Mutating a nanobody against a Ruminococcus excisionase-family protein

Our target is a DNA binding domain-containing protein of the excisionase family, from Ruminococcus: MTEYEAYDKLFSKYPDVVTVKDVSEMLGLGIRNTYKLFSDGKLHSLNCCKKILVTKIEVINYVLQCAQQRGE

The starting nanobody, numbered sequentially along its chain, is: EVQLVESGGGLVKPGGSLRLSCAASGFTIRRVLMAWFRQAPGKEREFVSAILAVGITDYADSVKGRFTISRDNAKNSLYLQMNSLRAEDTAVYYCAALVPIEEGGPFSMKFVWGQGTLVTVSS

Folding the sequences together gives this model.
């Protein structure tokens, strides 16, 4: 099982396109800090809608990126 | 500041059980994505289990049904109950948490890692 597959299973109850509230729950982050991930270019909103939406795949890839970084 | 400290590792015979603990300081674990990873000598780090605030958990296929991840918010600690241990479970086990980076620059997150606790399963 790859780490991607592990996070895909972990987030299986979330839809393929997720809201800011969904991302907040997935990352364990408050709503204001979740918006910062978008404003600071760590996650990218789909450009089709008035509200912020992002693919679950992008959120998973962000988690993987964070996990691959060595600590301190 | 932000720190994770694992404990509870040791030597155990096949079929035995161990409970690993991970004490967190510098942040509250209640809403945080937390995970256990392991690394056997000469091998790459392997995912073991993860937990979300809303009670969602996941396990690697190799440990499913034998290992249970849990958290105790009052003690600010994460646990891994390991049952029916096998020789293949021998590894250093790491606790990890996905936390925000609050210093300078654009907002981001990183995994904080503990130093690890050794589990040896041998006859």

Every structure and every effect on binding here comes from computation rather than experiment.

The first mutant changes the binder's L to Q at position 33, in CDR1, and D to F at position 58, in CDR2. It scores far below the starting design, our incumbent. L33 rests against target F11, whereas glutamine touches L10 and hydrogen-bonds to the backbone of target E25 and M26. F58 gives up a salt bridge to target K9 and lies against L10 and K13. The whole nanobody sits differently, so neither mutation can take the blame alone.

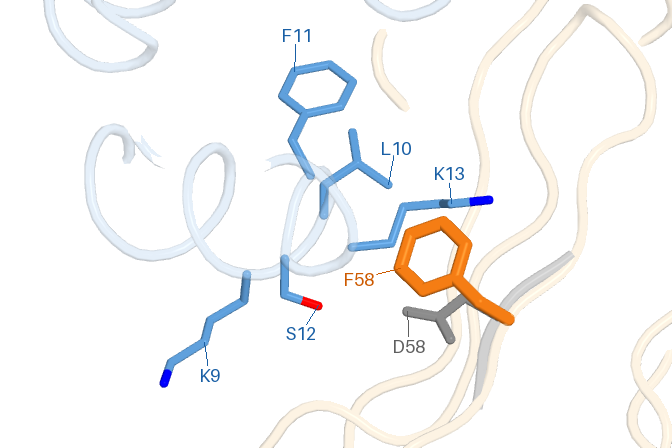
D to F at position 58 near target K9, L10 and K13, with the old binder laid onto the new pose; the old side chain is gray, the new one orange and target residues blue. These views use one predicted model apiece and draw its polar contacts as dashes; the discussion ignores those that don't recur across predictions.

Next come L to M at position 52, in CDR2, and L to I at position 98, in CDR3. Predicted affinity is far lower. In the incumbent, L52 covers target L10 and F11, while L98 meets target L27 and C66. Both replacements stay hydrophobic, yet the mutant cannot be placed reliably, leaving no new contacts to interpret.

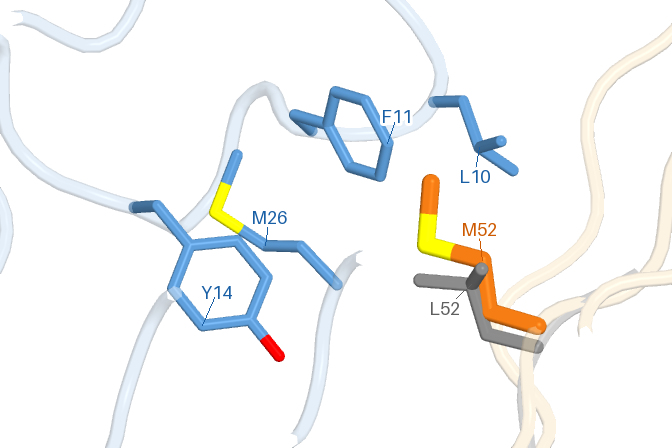
L to M at position 52, laid onto the earlier pose, beside target L10 and F11.

Now take I to W at position 56, in CDR2, with P to R at position 106, in CDR3. This mutant ranks worse. Tryptophan keeps target K13 but exchanges L10 for Y14, and arginine only grazes target D40, where proline rests. Binder M109 also loses target L27. Poorer hydrophobic contact may account for the decline.

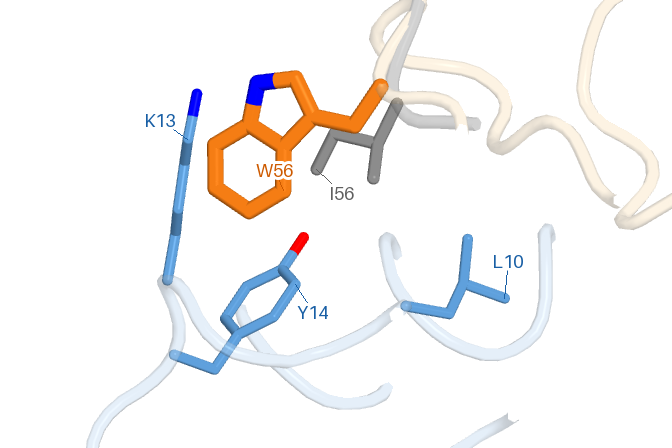
I to W at position 56, with target L10, K13 and Y14.

A to F at position 50, in CDR2, comes with F to I at position 107, in CDR3. The calculation strongly disfavors the pair. The small A50 touches target L10, and F107 spreads across target L29, N33, K36 and L37. No dependable structure emerges, so crowding at 50 and a poor fit at 107 are both only possibilities.

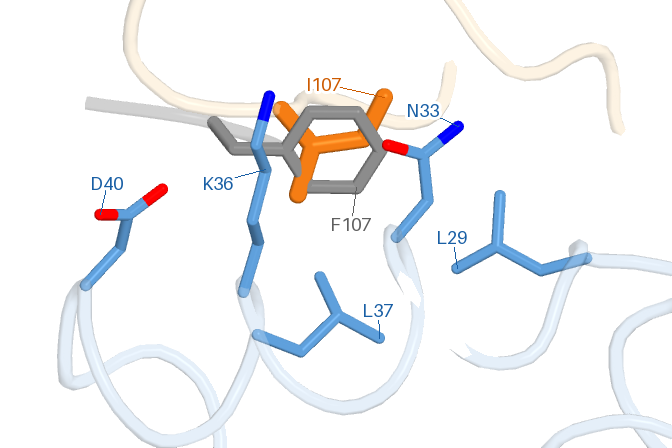
F to I at position 107, among target L29, N33, K36 and L37.

What about F to L at position 111, in CDR3, by itself? The modelled interaction gets much weaker. The incumbent's ring lies along a target helix at V63, C66 and A67. With leucine the binding mode is uncertain; perhaps its shorter, forked side chain fits that surface badly.

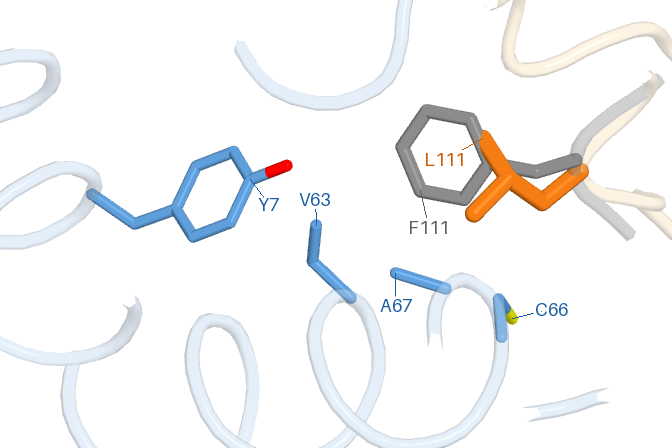
F to L at position 111, laid onto the earlier pose, facing target V63, C66 and A67.

Another single mutation, L to V at position 98, ranks far worse than the incumbent. Leucine reaches target L27 and C66. Valine is shorter and branches next to the backbone, so it may fail to fill that space, though there is no trustworthy pose to confirm this.

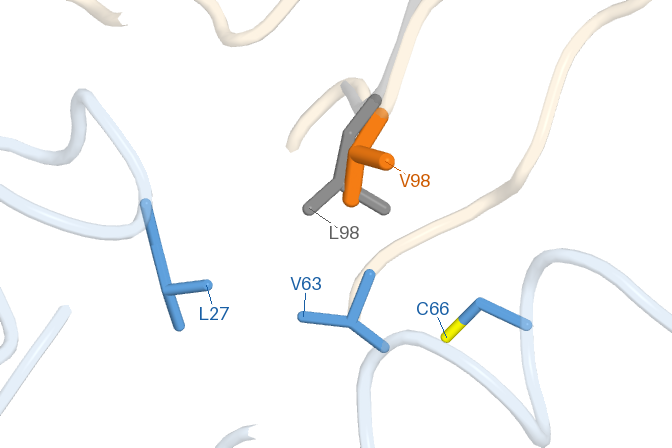
L to V at position 98, with target L27, V63 and C66.

With I to M at position 56 and P to Y at position 106, predicted affinity is lower. Methionine, like tryptophan, leaves target L10 for Y14 while staying on K13. Tyrosine preserves the contact with target D40. Elsewhere, binder A50 loses target L10 and binder M109 loses target L27, which suggests a looser fit.

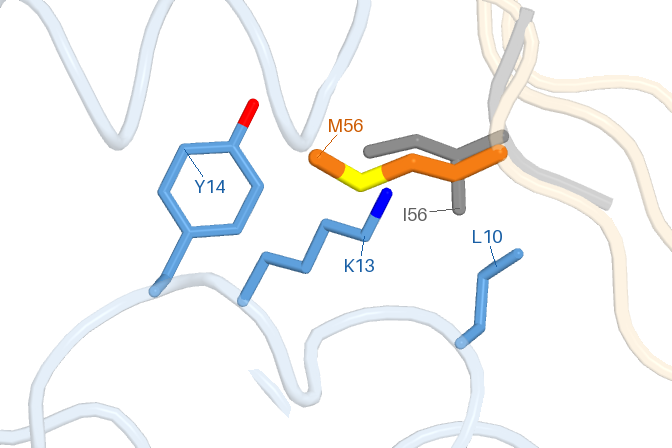
I to M at position 56, beside target L10, K13 and Y14.

We turn to R to Y at position 31, in CDR1, and F to N at position 107. Together they score far below the incumbent. R31 merely brushes target G28, whereas F107 covers the patch around target L29 and L37. Losing that large nonpolar group is the likelier cause, but the mutant's placement is unresolved and the mutations are not separated.

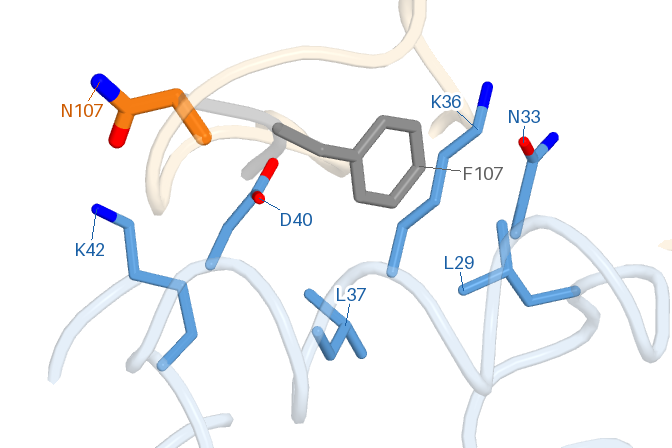
F to N at position 107, laid onto the earlier pose, near target L29, N33, K36 and L37.

D to V at position 58, on its own, is favored by the calculation. Aspartate touches target K9 and L10 and forms a salt bridge with the lysine. Valine gives up the bridge, keeps both neighbors and adds target A6, so a compact hydrophobic group seems to suit this helix face. Binder L33 gains target Y7 and L10, and binder E102 pairs with target K36. Meanwhile, binder R45 and D61 lose their salt bridges to target E3 and K9, and binder A50 leaves L10. V58 is carried forward.

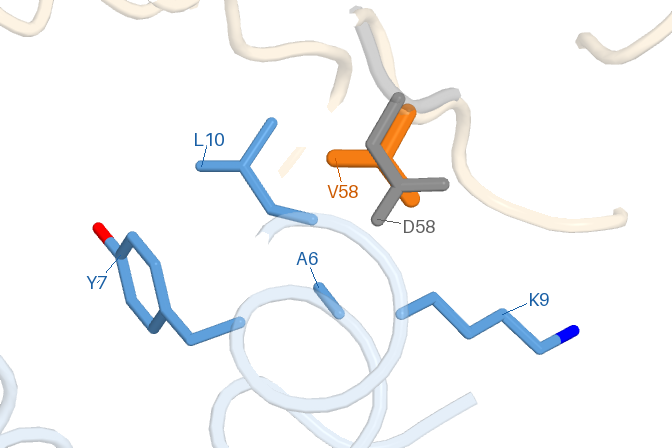
D to V at position 58, with target A6, Y7, K9 and L10.

On that background we have P to L at position 106 and F to M at position 111. The modelled interaction gets stronger. Leucine stays against target D40. Methionine touches target A67, and its backbone hydrogen-bonds to that of C66. Binder S108 gains a hydrogen bond to target Y62, binder W113 reaches A67, and the R45 bridge returns as the E102 bridge goes. Flexible methionine may settle where leucine at 111 could not, although the credit belongs to the pair. Both join the incumbent.

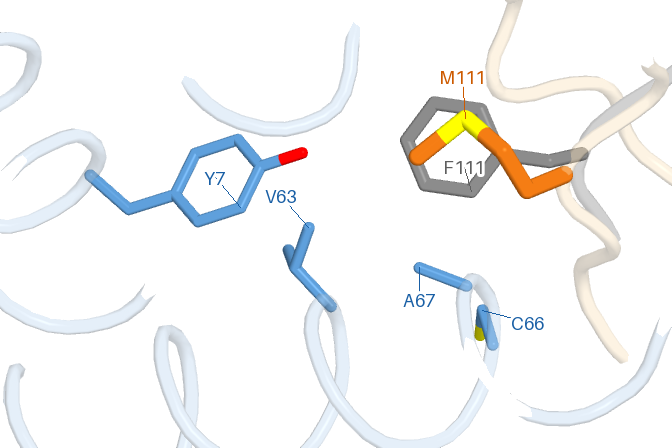
F to M at position 111, alongside target V63, C66 and A67.

Consider V to T at position 54, in CDR2, with F to L at position 107. This ranks about level with the incumbent, which stays. Neither residue at 54 makes a lasting contact. L107 loses target L29 but holds N33, K36 and L37, along with backbone hydrogen bonds to D40 and K42. A new backbone hydrogen bond from binder G105 to target K36 may offset the loss of the one between binder S108 and target Y62.

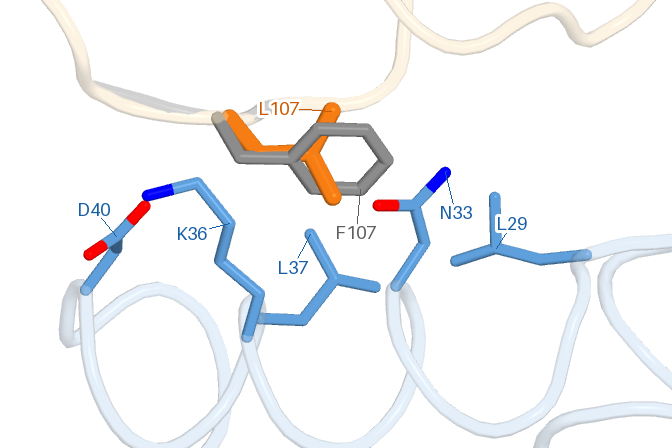
F to L at position 107, with target L29, N33, K36 and L37.

F to Y at position 107 leaves predicted affinity essentially unchanged. Tyrosine meets the same target residues and keeps the same backbone hydrogen bonds, so its hydroxyl apparently adds little. The incumbent retains phenylalanine.

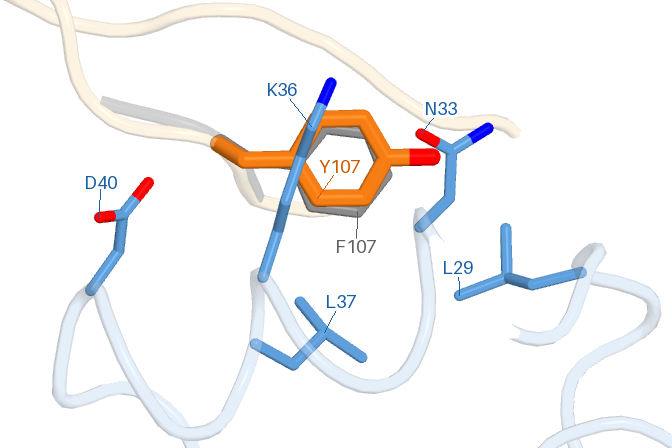
F to Y at position 107, beside target L29, N33, K36 and L37.

Combining L to I at position 98 with F to N at position 107 is heavily disfavored by the calculation. The incumbent's L98 touches target C66, and F107 covers the target's L29 and L37 patch. The mutant has no settled binding mode. Each mutation has appeared in another poorly ranked pair, but neither has been isolated.

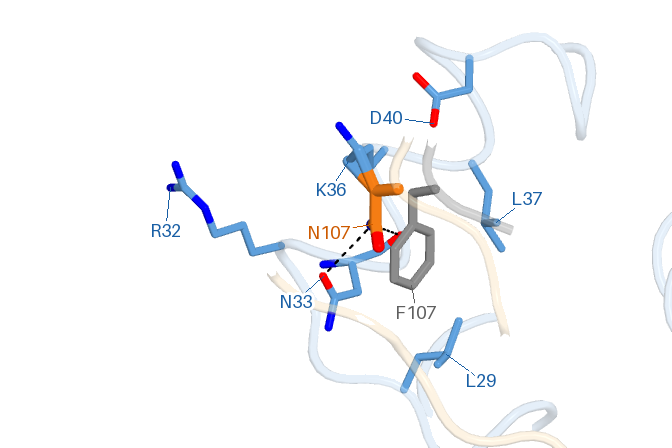
F to N at position 107, with target L29, R32, N33, K36 and L37.

Then L to F at position 52 accompanies F to N at position 107. The result ranks much worse. A ring might crowd target L10 and F11, where leucine fits, and asparagine might leave target L29 and L37 poorly covered. Without a reliable structure, we cannot tell these apart.

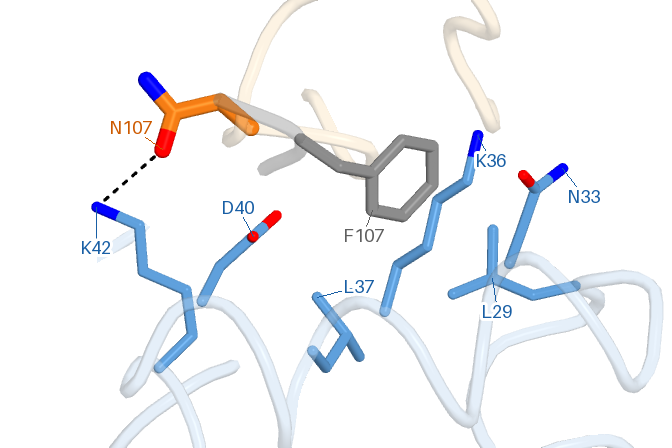
F to N at position 107, near target L29, L37, D40 and K42.

For P to F at position 100, in CDR3, and F to Q at position 107, the modelled interaction is far weaker. F100 keeps proline's contact with target L29 and adds N33. Q107 touches and hydrogen-bonds to target K36, but abandons the rest of the patch and the backbone bonds to D40 and K42. Binder L106 loses target D40, and binder S108 its bond to Y62. The new polar contact seems a poor substitute for broad nonpolar coverage.

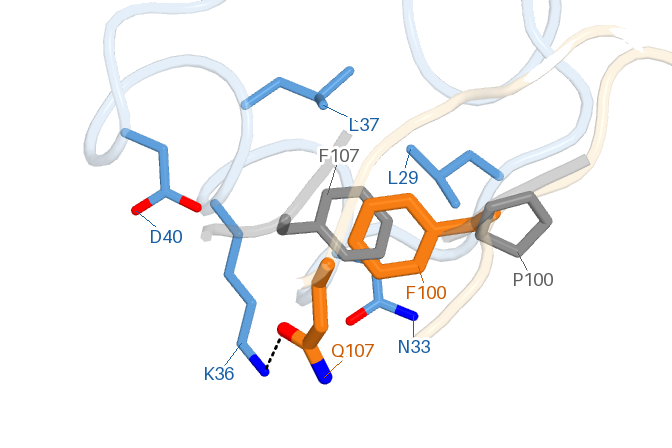
F to Q at position 107 and P to F at position 100, with target L29, N33, K36 and L37.

Back in CDR2, we have L to S at position 52 and I to D at position 56. This mutant scores above the incumbent. Serine keeps target L10 but releases F11, and aspartate trades nonpolar contact with target L10 and K13 for a salt bridge to K13. Binder V54 now touches target E25, while binder L33 and M109 lose target L10 and L27, respectively. The charge pairing plausibly outweighs the lost contacts, though neither mutation is tested alone. Both are kept.

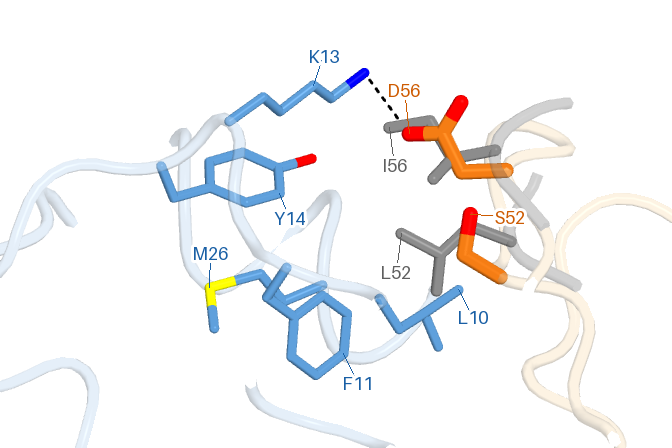
L to S at position 52 and I to D at position 56, near target L10, F11 and K13.

The best design overall carries S52, D56, V58, L106 and M111, and ranks far better than the start, with a confidently predicted interface: EVQLVESGGGLVKPGGSLRLSCAASGFTIRRVLMAWFRQAPGKEREFVSAISAVGDTVYADSVKGRFTISRDNAKNSLYLQMNSLRAEDTAVYYCAALVPIEEGGLFSMKMVWGQGTLVTVSS

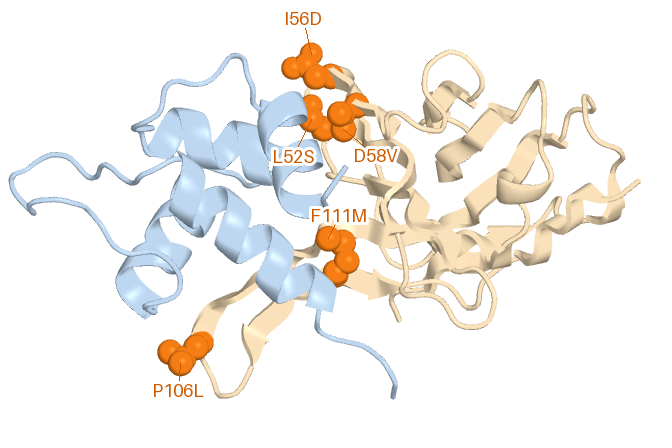
The whole final complex, with the target pale blue, the binder pale orange and side chains that differ from the start as orange spheres.

So what does this target want from a binder? The predictions favor a largely hydrophobic CDR3: L98 against target C66, M109 among target L29, L37 and Y62, and L106 and M111, introduced together, at target D40 and A67. At binder position 107 they favor phenylalanine or tyrosine, with leucine tolerated alongside T54. In CDR2 they favor a compact valine at 58 against target A6, K9 and L10, and a small serine at 52 paired with an acidic residue at 56 facing target K13.

They disfavor valine at 98 and leucine at 111, so hydrophobicity alone appears insufficient without a matching shape. On the evidence of paired mutations only, they also advise against asparagine, glutamine or isoleucine at 107, methionine or phenylalanine at 52, and tryptophan or methionine at 56.